User: The target is a bacterial ferrous iron transporter FeoA-like domain-containing protein.

Target sequence: MSKLSQLAVGQEAVIASIDATNVAAVRLMEMGMTPGCSVKMIGSAPFGDPLEVEIRGYHLSLRKTEADLVELVS

Starting nanobody, numbered sequentially: QVQLQESGGGLVQAGGSLRLSCAASGSISSDDIVTWYRQAPGKQREWVATMGPGGREYYASSVEGRFTLSRDNAKNTVYLQMNSLKPEDTAVYYCNLFKDRRFYWGQGTQVTVSS

Predicted complex (target, then binder):
Amino acid sequence: MSKLSQLAVGQEAVIASIDATNVAAVRLMEMGMTPGCSVKMIGSAPFGDPLEVEIRGYHLSLRKTEADLVELVS
Amino acid sequence: QVQLQESGGGLVQAGGSLRLSCAASGSISSDDIVTWYRQAPGKQREWVATMGPGGREYYASSVEGRFTLSRDNAKNTVYLQMNSLKPEDTAVYYCNLFKDRRFYWGQGTQVTVSS
């Protein structure tokens, strides 16, 4: 397991890196998704997209494709 | 505008070591994020290691324990020490800098590990 999109509901992990090859990475990092930050998988919409995560005390809604950009500390 | 230059690649036998450098034309602060990627022939570019805010280091599981990040602030350079190299480490290694809300990329340095 190495991607945020694969984190089980209720689990918490630390962000290792954000995939800089995708233009969306800048926006994710501006929203607080940076290396060293803790993130918790809260859940997903009934159809599996978007995903809801908790980061820096906030809930944030992400597409699965955005969550795929986030590498987690293993 | 920041420019990045990777260096230190080359040909090495399996089990050997190389040190890659990522030199920036401007300062690299503790809030900046430096990331190494690699791309082997026919494969997607993959994450290798990140030096994050505060100098914290993160490694892909495939390299953890073998690769080590370091930095020399006076030279605006981040290093990737690669030990116990394997043929599967053969790739072009790219340095990426996240600074002032922008990404900067180097042109890459070739690492070839022969068996």

Advisor: The structures and binding effects here are model predictions, so experiments might show something different.

User: Classify the effect of the nanobody mutation F to D at position 98 on affinity: enhancing, neutral or detrimental?

Advisor: Strongly detrimental, as predicted. F98 in CDR3 rests against the target's helical V26 and M29, whereas the variant has no reliable binding pose. A charged aspartate probably suits this hydrophobic patch poorly. The starting design remains the reference.

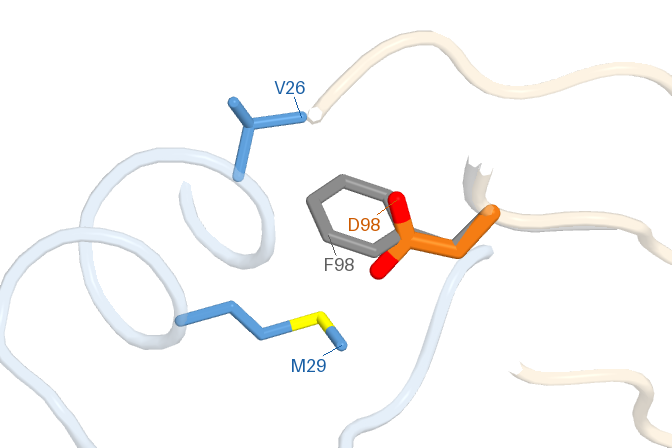
F to D at position 98, overlaid on the reference pose, with the old side chain gray, the new orange, and target V26 and M29 blue. In every panel, a dashed line is a polar contact in that particular model; only those that persist from model to model count as bonds in the text.

User: Does R to Q at position 102 strengthen or weaken the complex?

Advisor: It strengthens the modelled complex. Neither side chain at this CDR3 position touches the target consistently, so contacts don't explain the gain. This variant becomes the reference.

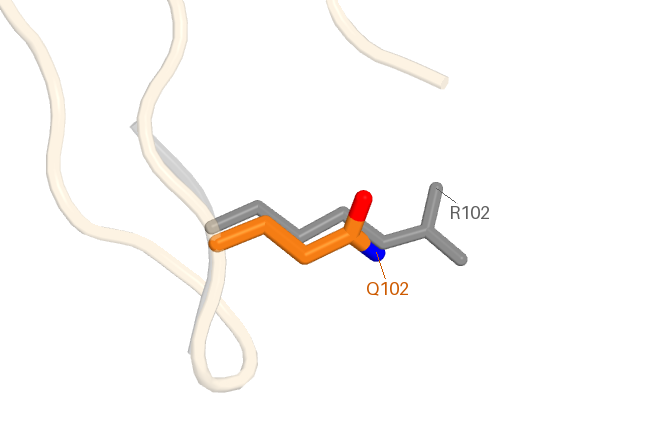
R to Q at position 102, with no target residue close enough to draw.

User: Would R to K at position 56 make binding worse or better?

Advisor: Much worse, by prediction. R56 in CDR2 only grazes target G36, yet the lysine variant cannot be placed reliably. So slight a contact leaves the loss unexplained.

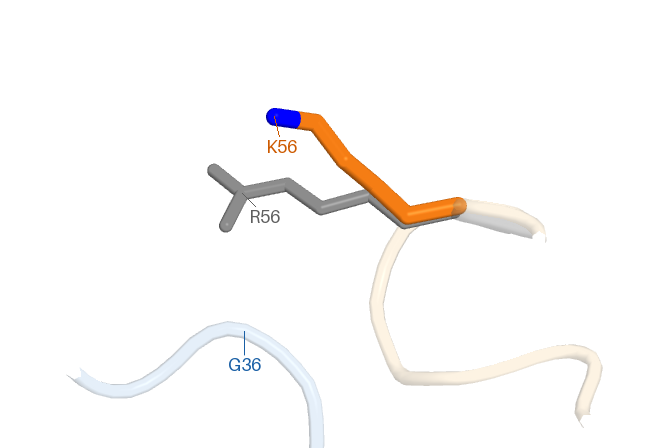
R to K at position 56, beside target G36.

User: Tell me what G to N at position 52, Y to F at 58 and F to I at 103 do to affinity.

Advisor: They sharply lower predicted affinity, leaving no dependable pose. In CDR2, G52 brushes target P35 and Y58 hydrogen-bonds to the target's G36 backbone, while F103 in CDR3 covers target A20, A25, V26 and M29. Crowding, a missing hydroxyl or reduced hydrophobic cover could each contribute.

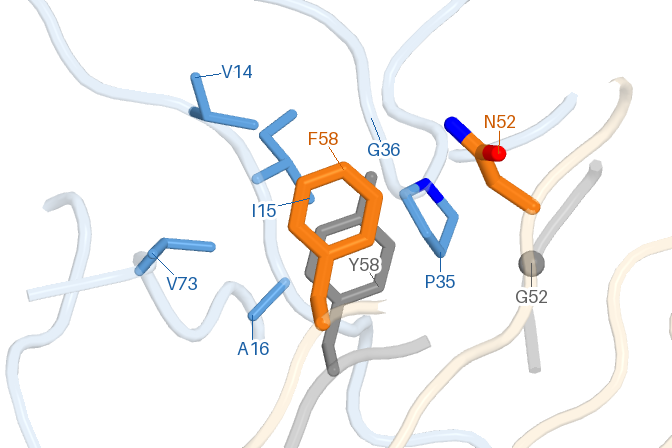
Y to F at position 58 and G to N at 52, near target A16, P35 and G36.

User: Would Y to F at position 58, R to N at 101 and F to W at 103 count as affinity-maturing?

Advisor: No, they greatly erode computed affinity. F58 keeps its packing but loses the hydrogen bond to target G36. N101 in CDR3 gives up a salt bridge to target E30. W103 retains its predecessor's partners, but the binder's F98 loses contact with target V26, perhaps displaced by the larger ring. The trial doesn't separate these effects.

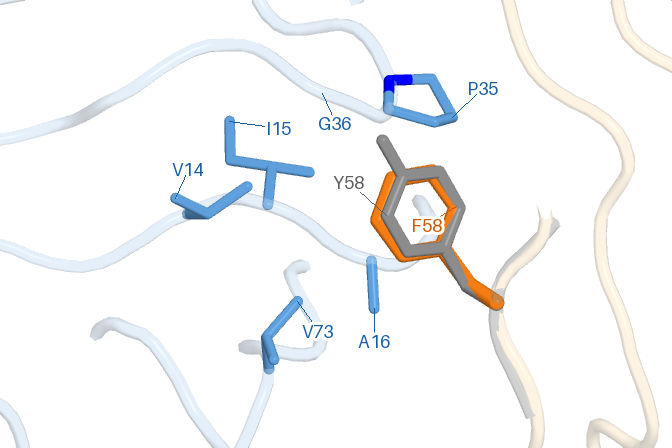
Y to F at position 58, among target A16, P35, G36 and V73.

User: Explain whether G to A at position 52, E to P at 57 and R to P at 101 gain or lose affinity against the reference.

Advisor: The variant loses much of its predicted affinity and has no convincing pose. E57 in CDR2 has no stable target contact to lose. Alanine might crowd the space near target P35, or proline might distort CDR3 beside target E30.

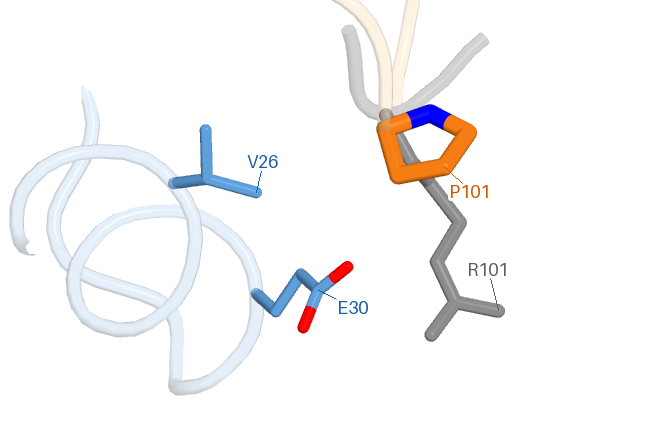
R to P at position 101, overlaid near target V26 and E30.

User: How would you classify G to L at position 52 alone?

Advisor: As highly detrimental to modelled binding, with no trustworthy placement. Glycine sits just within reach of target P35, so leucine may not fit, or the loop may need glycine's backbone freedom.

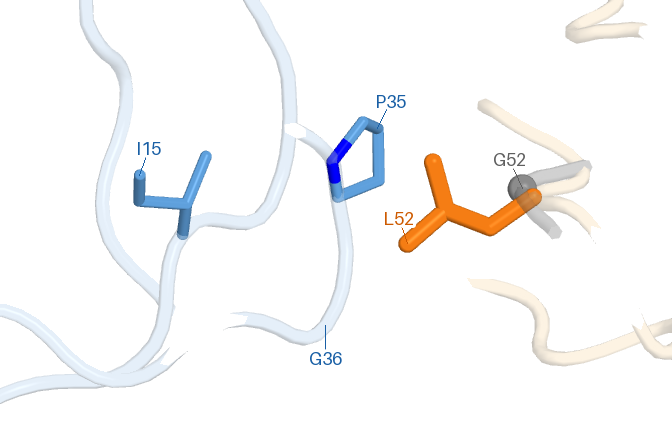
G to L at position 52, overlaid near target I15, P35 and G36.

User: Does P to S at position 53 strengthen or weaken the complex?

Advisor: It is predicted to weaken it greatly. P53 in CDR2 leans on target P35, while the serine variant finds no clear pose. Proline likely supplies both nonpolar contact and loop rigidity.

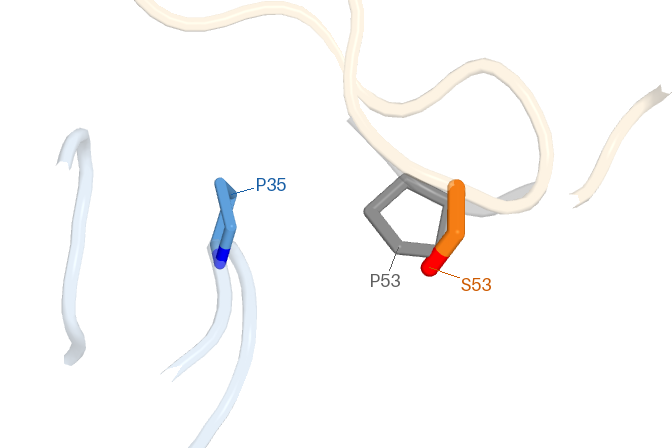
P to S at position 53, overlaid beside target P35.

User: Hypothetically, would I to N at position 33, Y to L at 58 and F to N at 103 make binding worse or better?

Advisor: Far worse in the model, with no reliable pose. I33 in CDR1 touches target P35, and Y58 spans target A16, P35 and V73. Leucine lacks tyrosine's ring and hydroxyl, and both asparagines put polar groups at nonpolar contacts, any of which might matter.

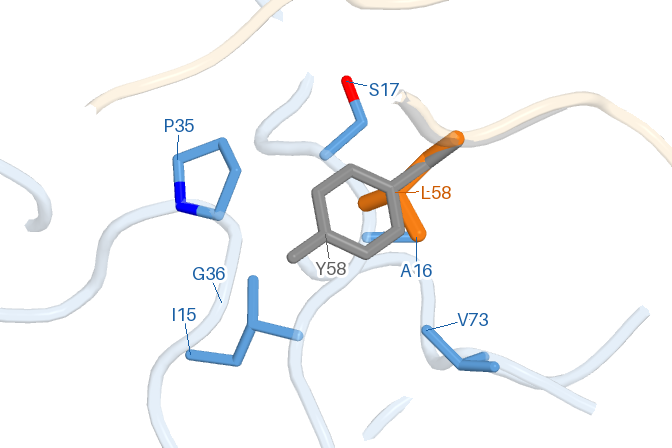
Y to L at position 58, overlaid near target A16, P35 and V73.

User: What do D to S at position 31, P to I at 53 and F to D at 103 do to affinity?

Advisor: They lower computed affinity steeply, leaving the pose uncertain. D31 in CDR1 makes no lasting target contact. Likelier causes are losing proline against target P35 or bringing charge to the hydrophobic patch under the binder's F103.

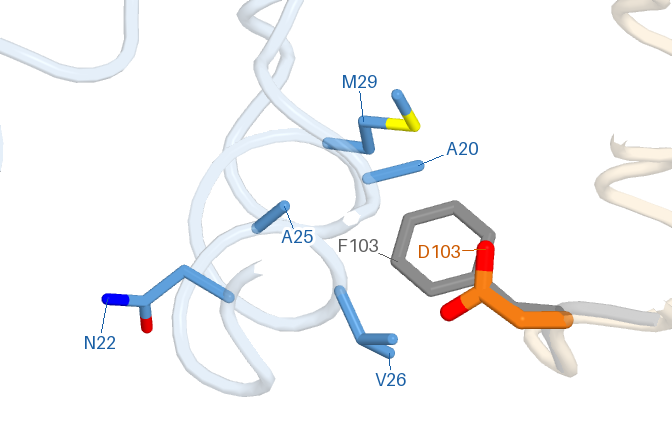
F to D at position 103, overlaid near target A20, A25, V26 and M29.

User: Would G to T at position 52, Y to G at 58 and R to W at 101 mature affinity?

Advisor: No, expected affinity erodes severely, and no credible pose emerges. Threonine adds bulk near target P35, glycine removes the ring covering target A16 and V73, and tryptophan cannot form the salt bridge to target E30. Their separate shares are unknown.

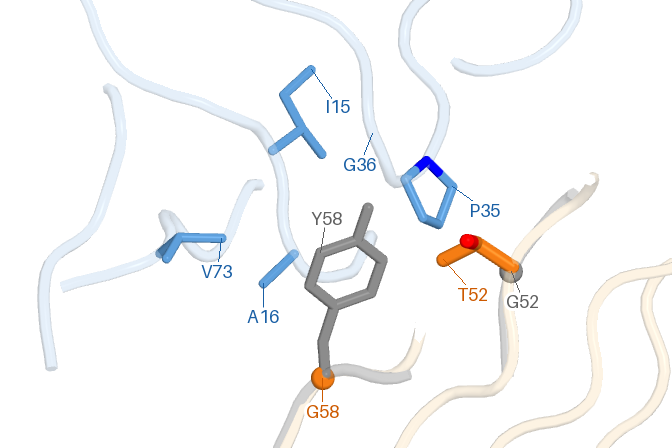
Y to G at position 58 and G to T at 52, overlaid near target A16, P35 and V73.

User: Does the variant with N to D at position 96 gain or lose affinity?

Advisor: It loses heavily in the prediction. N96 in CDR3 lies against target A20, but the variant has no settled placement. Aspartate is similar in size, which suggests that charge is unwelcome here.

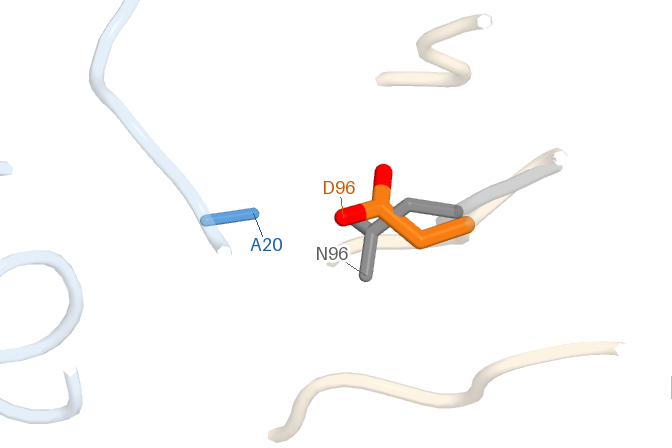
N to D at position 96, overlaid beside target A20.

User: Classify R to K at position 56, E to P at 57 and R to L at 101 together.

Advisor: Enhancing, by prediction, and all three enter the reference. K56 and P57 make no persistent target contact, while L101 still touches target E30 without the salt bridge, so that charge pair appears dispensable. The contacts don't explain the gain or single out a mutation. Since K56 alone fares badly, context seems to matter.

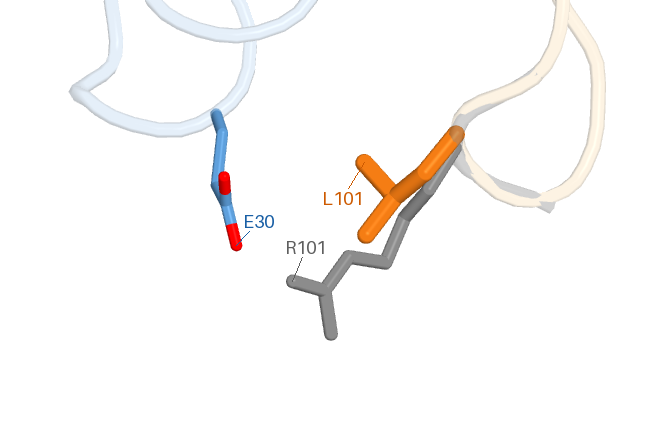
R to L at position 101, beside target E30.

User: Do G to Y at position 52, P to G at 53 and F to G at 103 strengthen or weaken the complex?

Advisor: They greatly weaken the modelled complex, leaving no dependable pose. The glycines remove side chains that meet target P35 and the target's helix, while tyrosine may overcrowd CDR2.

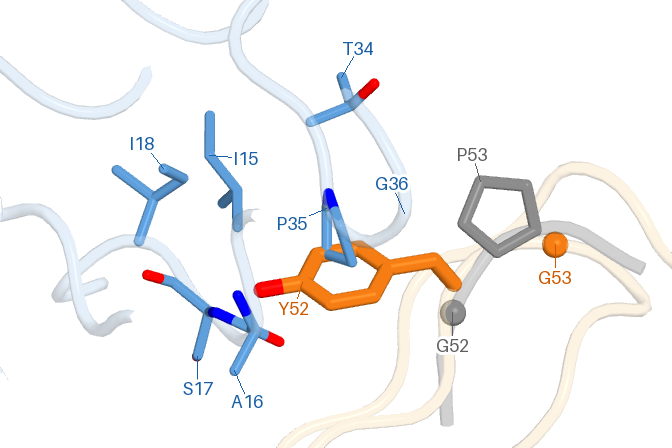
G to Y at position 52 and P to G at 53, overlaid near target S17, P35 and G36.

User: Would T to E at position 50 make binding worse or better?

Advisor: Much worse, as computed. T50 in CDR2 hydrogen-bonds to target S17 and touches target P35, whereas the variant lacks a convincing placement. Glutamate is probably too long or too charged for this spot.

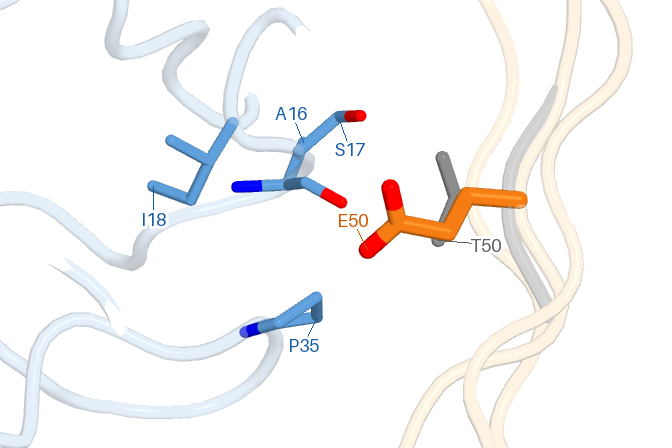
T to E at position 50, overlaid near target S17 and P35.

User: Explain whether G to L at position 52, Y to K at 58 and L to F at 101 gain or lose affinity.

Advisor: Predicted affinity falls far below the reference's, with no reliable pose. L52 is already damaging alone in an earlier trial and may suffice. Replacing the binder's Y58 ring with a charged chain could add to the loss, while the effect of F101 near target E30 is unclear.

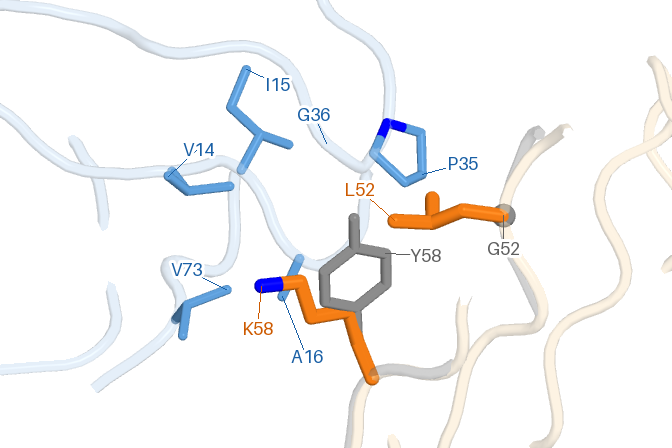
Y to K at position 58 and G to L at 52, overlaid near target A16, P35, G36 and V73.

User: Which design is best overall?

Advisor: The one carrying R to K at position 56, E to P at 57, R to L at 101 and R to Q at 102. Its predicted binding is far better than the starting design's, with moderate confidence in the interface.

Final sequence: QVQLQESGGGLVQAGGSLRLSCAASGSISSDDIVTWYRQAPGKQREWVATMGPGGKPYYASSVEGRFTLSRDNAKNTVYLQMNSLKPEDTAVYYCNLFKDLQFYWGQGTQVTVSS

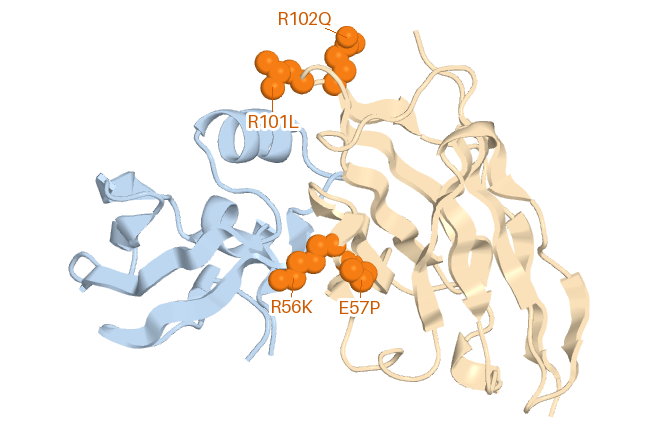
The whole final complex, with the target pale blue, the binder pale orange and the mutated side chains as orange spheres.

User: What does this target want from a binder?

Advisor: The predictions favor keeping the central contacts and varying their edges. Hydrophobic F98 and F103 cover the target's helix at V26 and M29. Binder I33, P53 and Y58 surround target P35, with the tyrosine also bonding to the target's G36 backbone. Small, uncharged T50 and N96 suit target S17 and A20, respectively.

Framework aromatics, untested by mutation, complete the modelled interface. Y37 hydrogen-bonds to the target backbone at I18 and A20, W47 meets target A16, S17 and E71, and W105 meets target A20 and T21.

The predictions also favor glycine at binder position 52, glutamine at 102, and K56, P57 and L101 as a set. They disfavor negative charge at 50, 96 and 98, bulk at 52, and loss of P53. Replacing Y58 or F103 looks unfavorable too, though that evidence comes only from combined mutations.